# Designing a minibinder for flagellar FliJ

The target is the flagellar protein FliJ from Pseudomonadota: MTRSKRIKPVVDVAERREQEQARRLGAAQRELEQQRQQLDQLIQYRDEYARQFENAGNTGLSVARLQDYRVFLARLNQAIDQQRQRISQSEQACEQQRQHWLASRTRAQALDKVADRYREEENQAQERRDQTESDEFALQRHQRNKDRDRS

The starting binder is: GIEEFIRLIDFAEERLGRVKSPEELIDVLEILFFIAISMSEQNEKMINLFFATYSLKQELKKTGDIEETIRKAGELISEIREVLEEIEAA

All structures and binding effects described here come from computation, and none has been measured.

## Step 1

With F34→Y, S38→N and K72→R, the binder greatly outperforms the start in silico and becomes the running best. On helix 2, Y34 lies against target F72 as phenylalanine did, while N38 inherits serine's hydrogen bond and packing with target R75. Binder position 72, on helix 4, has no lasting contact before or after. These unchanged partners leave the gain unexplained.

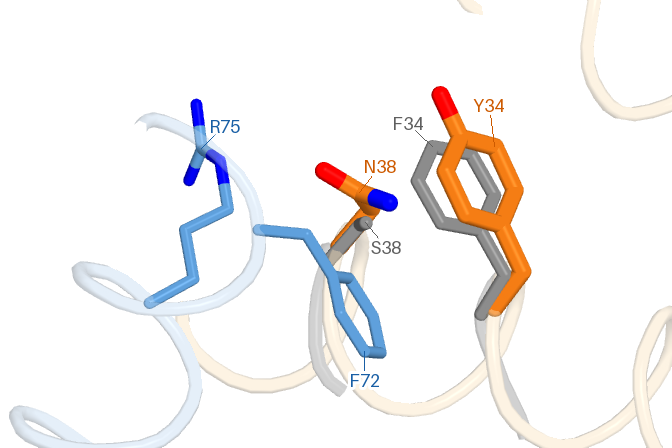
S38→N and F34→Y beside target F72 and R75, with old side chains gray, new ones orange and target residues blue. Only one of the repeated predictions is pictured each time, with dashes for its possible hydrogen bonds; the description keeps to bonds found in a majority of the models.

## Step 2

N38→D, E44→Y and F50→Q are expected to reduce affinity sharply, and the binder has no reliable predicted placement. Aspartate could in principle suit target R75. On helix 3, however, tyrosine cannot reproduce E44's salt bridge to target R86, and glutamine puts a polar group where F50 covered target L42 and Y45.

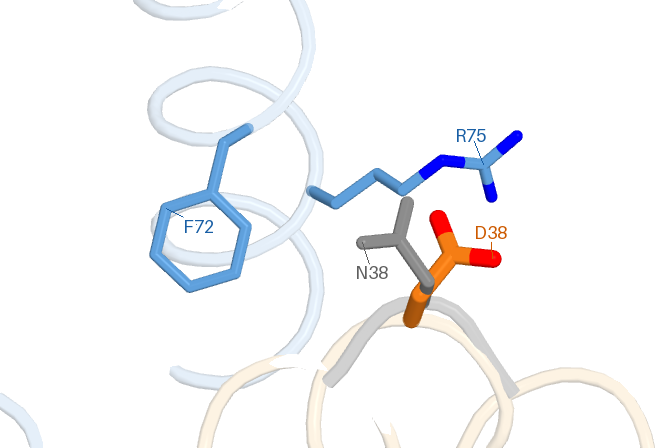
N38→D near target F72 and R75, overlaid on the earlier design's pose.

## Step 3

The combination of F33→M, I37→L and N38→Q, all on helix 2, underperforms in silico. M33 still meets target Y45, and L37 keeps target F72 and L76 but loses R75. The longer Q38 also leaves R75, for target Q67 and F72. Despite new contacts elsewhere, binder E44 loses its salt bridge, so the rearrangement may be a poor trade.

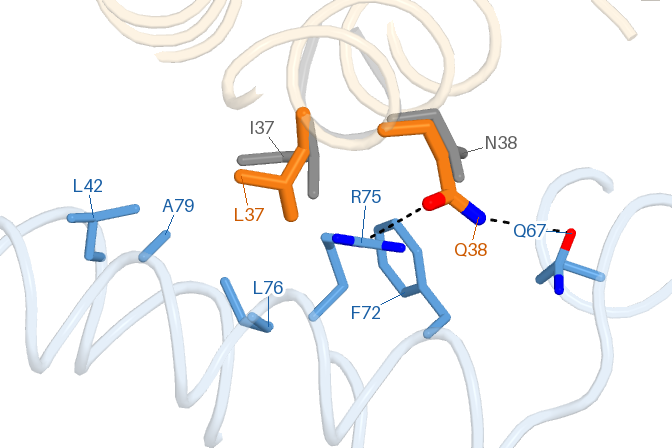
I37→L and N38→Q with target Q67, F72, R75 and L76.

## Step 4

F50→K, Y54→F and K61→M on helix 3 bring a large drop in predicted affinity, and the binding position becomes uncertain. Lysine brings charge to the hydrophobic surface of target L42 and Y45, while F54 lacks the hydroxyl to hydrogen-bond with target Q44. Either could matter more than replacing K61, which only grazed target E48.

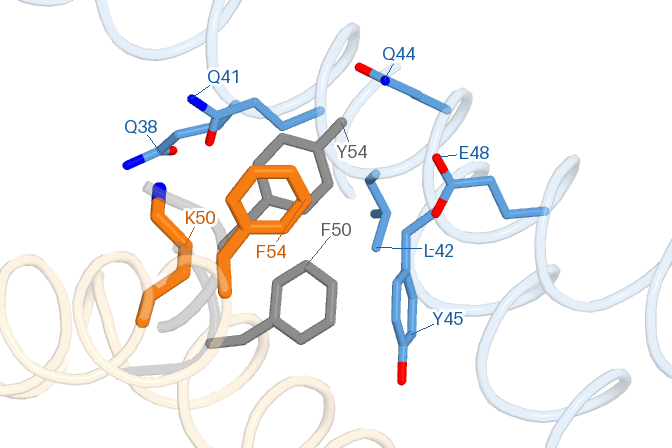
Y54→F and F50→K near target L42, Q44 and Y45.

## Step 5

A variant carrying F33→K, I47→K and F50→V underperforms badly in silico, with no dependable docking. Both F33 and F50 rested on target Y45, so replacing them with a charged chain and a small one probably strips its cover. Binder K47, on helix 3, would also sit near the like charge of target R86.

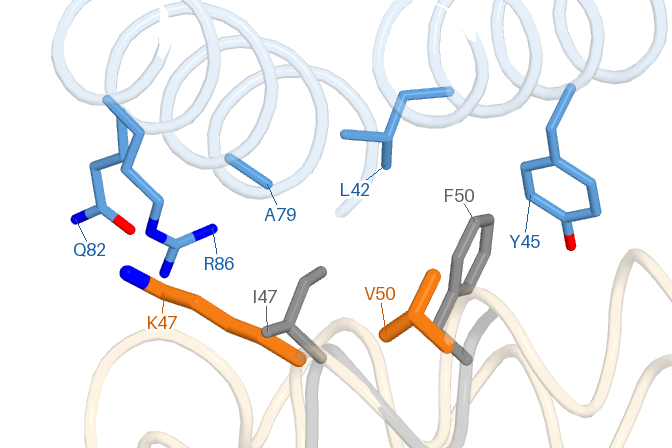
I47→K and F50→V near target L42, Y45 and R86, overlaid on the earlier design's pose.

## Step 6

F33→A, I47→L and F50→K are expected to reduce affinity greatly. No clear binding arrangement emerges. Leucine is a mild change where I47 touched the target only lightly, so the likelier cause is losing the two aromatic rings against target Y45.

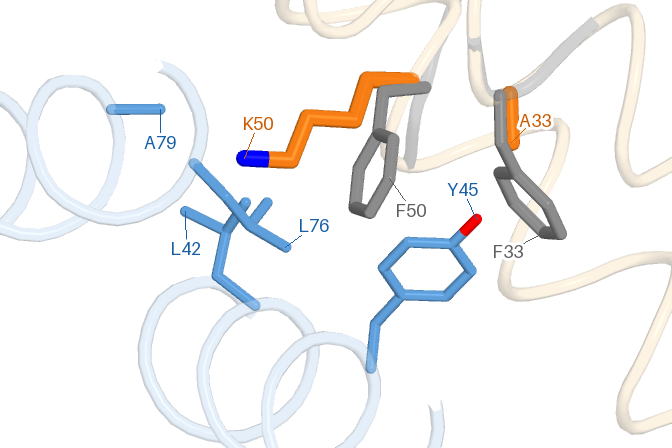
F33→A and F50→K near target L42 and Y45, overlaid on the earlier design's pose.

## Step 7

After E30→R, Y34→W and I47→L, the binder falls far behind the running best in silico and cannot be placed with confidence. On helix 2, arginine reverses the charge of E30, which hydrogen-bonded to target Y45, and tryptophan may be too bulky against target F72. Leucine's own effect cannot be separated from these.

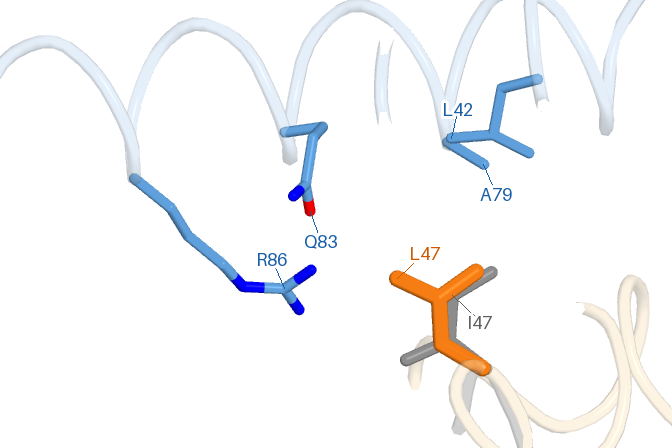
I47→L near target L42, A79 and R86.

## Step 8

Predicted affinity falls steeply with F33→H, Y54→D and S55→P, leaving the complex ill defined. Histidine offers target Y45 a more polar partner. Aspartate removes the ring that lay on target Q41 and Y45 and adds negative charge near target E48. Proline, lacking a backbone NH, may also distort helix 3.

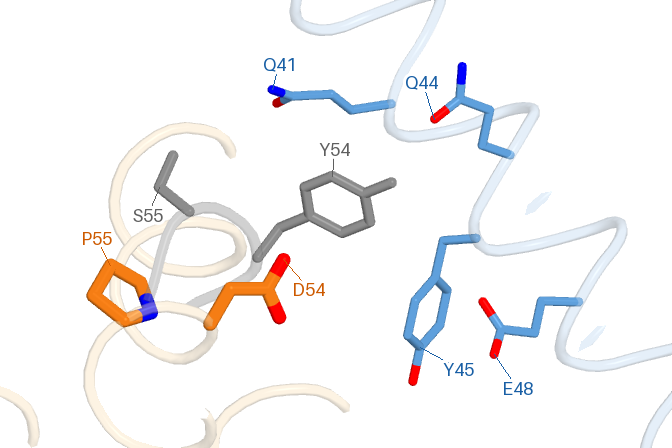
Y54→D and S55→P near target Q41, Q44, Y45 and E48.

## Step 9

E4→Y and F5→Y on helix 1, with L56→A on helix 3, leave predicted affinity about unchanged and are not kept. None of these positions had a lasting target contact, and Y5 now just brushes target R75. Binder Y34 gains a hydrogen bond to target D68 while E44 loses its salt bridge, changes that may offset each other.

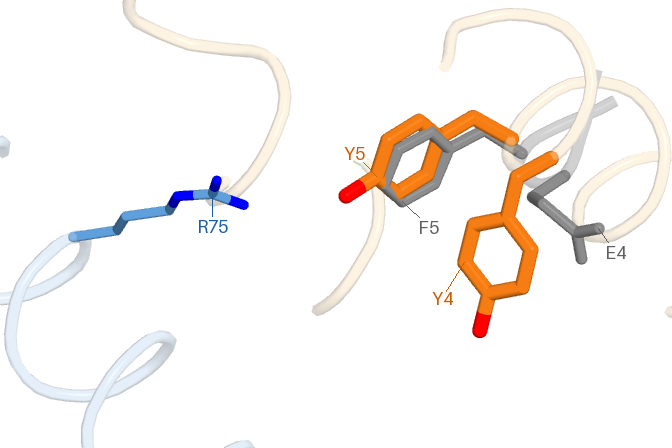
F5→Y and E4→Y with target R75.

## Step 10

F33→I, I47→H and N48→D are expected to enhance affinity, and this variant becomes the running best. I33 keeps the packing on target Y45, so an aromatic ring appears optional there. Where I47 made only glancing contact, H47 sits against target A79, Q82 and R86 and hydrogen-bonds to Q82 and Q83. D48 turns an idle helix 3 position into a salt bridge with R86.

Binder S40 and E44 also gain hydrogen bonds to Q82, although N38 stops packing on R75. Polar side chains seem well matched to this glutamine- and arginine-rich patch, but no single mutation can be credited.

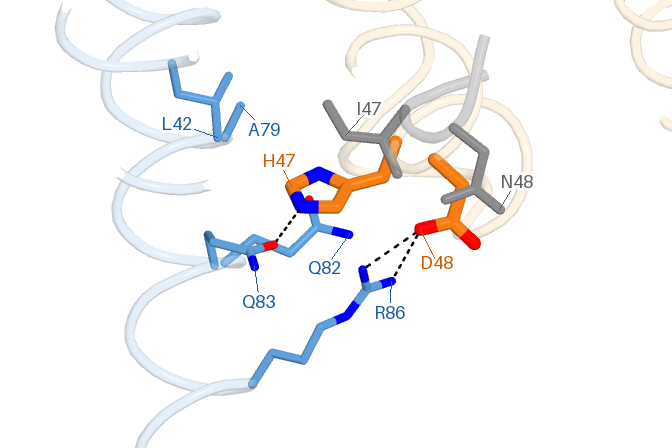
I47→H and N48→D with target A79, Q82, Q83 and R86.

## Step 11

Introducing I33→Y, E41→L and D48→Q makes the binder underperform severely in silico, without a trustworthy placement. Neutral glutamine cannot keep the salt bridge to target R86. On helix 2, leucine puts a hydrophobic group near target Q78 and Q82, which E41 lightly touched, and tyrosine adds bulk and a hydroxyl beside target Y45.

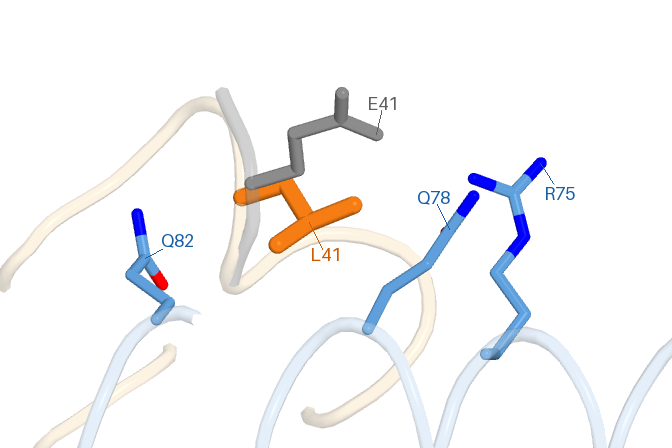
E41→L near target R75, Q78 and Q82.

## Step 12

E30→N, I37→T and F51→D are expected to reduce affinity substantially, and the docking is unresolved. Threonine is smaller and more polar than I37, which spanned target F72, R75 and L76. On helix 3, aspartate replaces the ring against target Q38, L42 and Q83. Both plausibly erode hydrophobic packing, while the shorter N30 may miss target Y45.

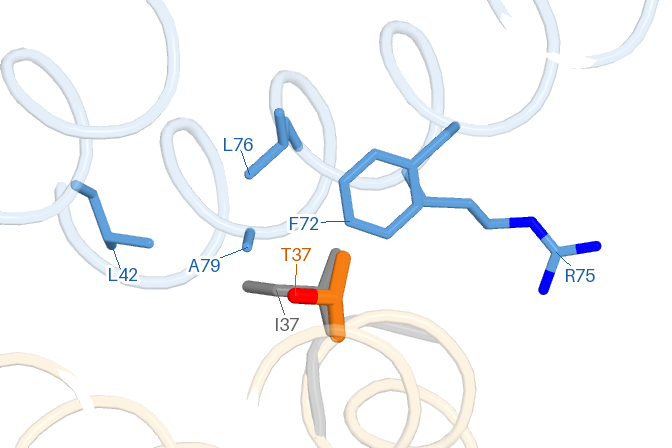
I37→T near target F72, R75 and L76, overlaid on the earlier design's pose.

## Step 13

The variant with Y34→W, Y54→S and Q58→Y fares far worse in silico and has no convincing bound position. Serine is probably too short to replace Y54, which lay across target Q41, Q44, Y45 and E48 and hydrogen-bonded to Q44 and E48. Y58, a turn further along helix 3, does not appear to compensate, and W34 may crowd target F72.

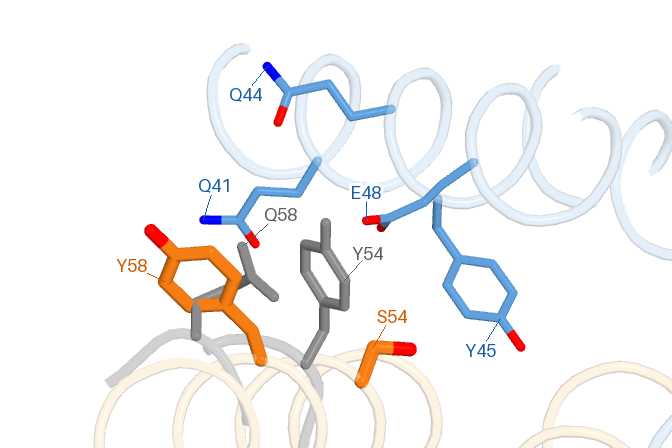
Y54→S and Q58→Y near target Q41, Q44, Y45 and E48.

## Step 14

Together, Y34→E, E41→Q and Y54→L greatly underperform the running best in silico. E34 scarcely reaches target F72, and L54 retains only target Y45, giving up tyrosine's hydrogen bonds. Binder Q41 now packs against target Q82, and binder Q58 bonds to target Q41, but binder S40 and E44 lose their bonds to Q82. The lost tyrosine contacts probably outweigh the additions.

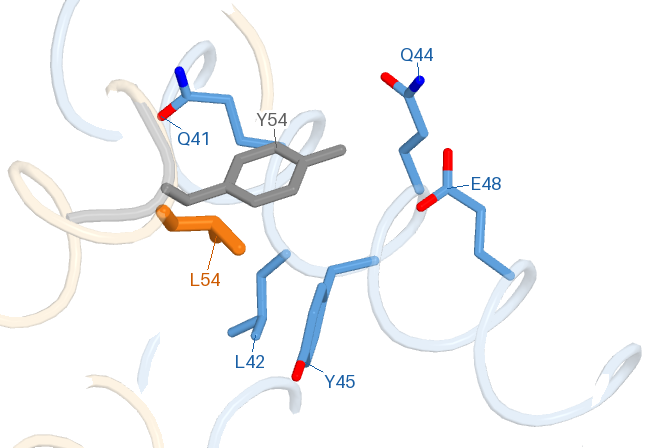
Y54→L with target Q41, Q44, Y45 and E48.

## Step 15

A large loss of affinity is predicted for D48→T, F50→V and F51→L. T48 swaps the salt bridge with target R86 for a hydrogen bond. V50 loses target Y45 and hardly meets L42, while L51 keeps target Q38 and L42 but loses Q83. Binder S40 also releases target Q82. Hydrophobicity alone seems insufficient here, since the smaller side chains cover less surface.

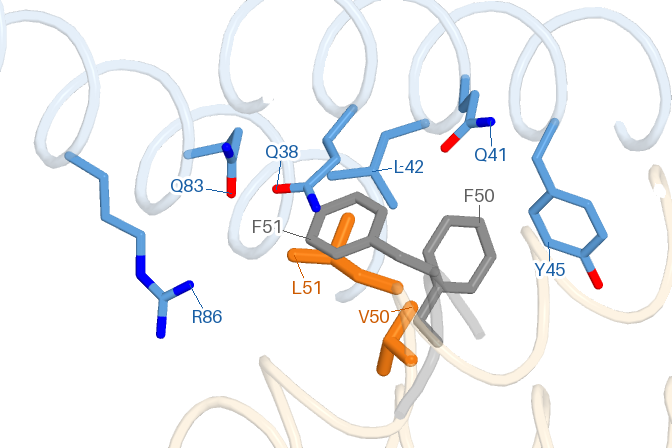
F51→L and F50→V with target Q38, L42, Y45 and Q83.

## Step 16

A36→S, S40→A and S55→N are expected to reduce affinity. Position 36 on helix 2 stays out of contact, and N55 preserves the hydrogen bond to target Q41. A40, however, loses serine's side-chain and backbone bonds to target Q82, and binder E44 and H47 lose their bonds to it too. This suggests that S40 helps organize the polar network, though the mutation is not tested alone.

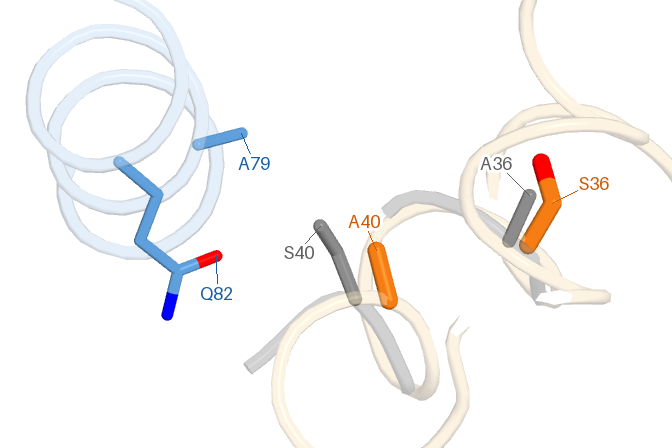
S40→A and A36→S with target A79 and Q82.

## What FliJ wants from a binder

The best design comes from step 10 and carries F33→I, F34→Y, S38→N, I47→H, N48→D and K72→R. It greatly outperforms the start in silico, with a confidently modelled interface.

Its sequence is: GIEEFIRLIDFAEERLGRVKSPEELIDVLEILIYIAINMSEQNEKMHDLFFATYSLKQELKKTGDIEETIRRAGELISEIREVLEEIEAA

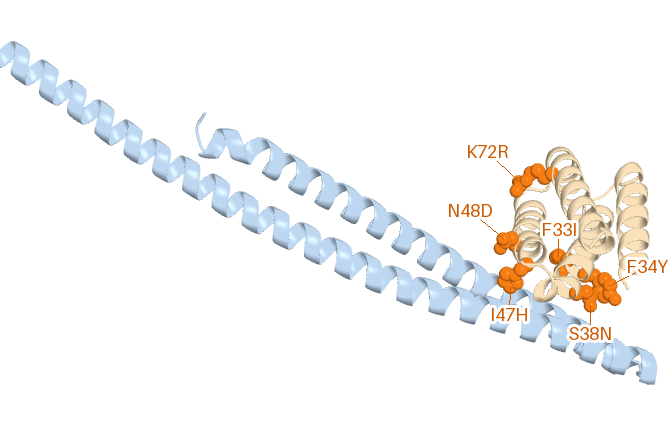
The final complex, with the target pale blue, the binder pale orange and side chains that differ from the start as orange spheres.

Because mutations come in groups, preferences at single positions are inferences. The predictions favor broad hydrophobic cover from helices 2 and 3. Binder F50 and F51 supply large rings against target L42, I33 and F50 cover target Y45, Y34 meets target F72, and I37 spans target F72, R75 and L76. Tyrosine suits binder position 54 because it can both pack and hydrogen-bond with target Q44 and E48.

Around this core, the predictions favor matched polar groups. Binder S40, E44 and H47 engage target Q82, and acidic E44 and D48 pair with target R86. Binder E30 bonds to target Y45, S55 bonds to target Q41, and K57 pairs with target E48.

They argue against shrinking or charging the core side chains, particularly F50, and against replacing Y54, putting proline in helix 3, or removing the partners of target Q82 and R86.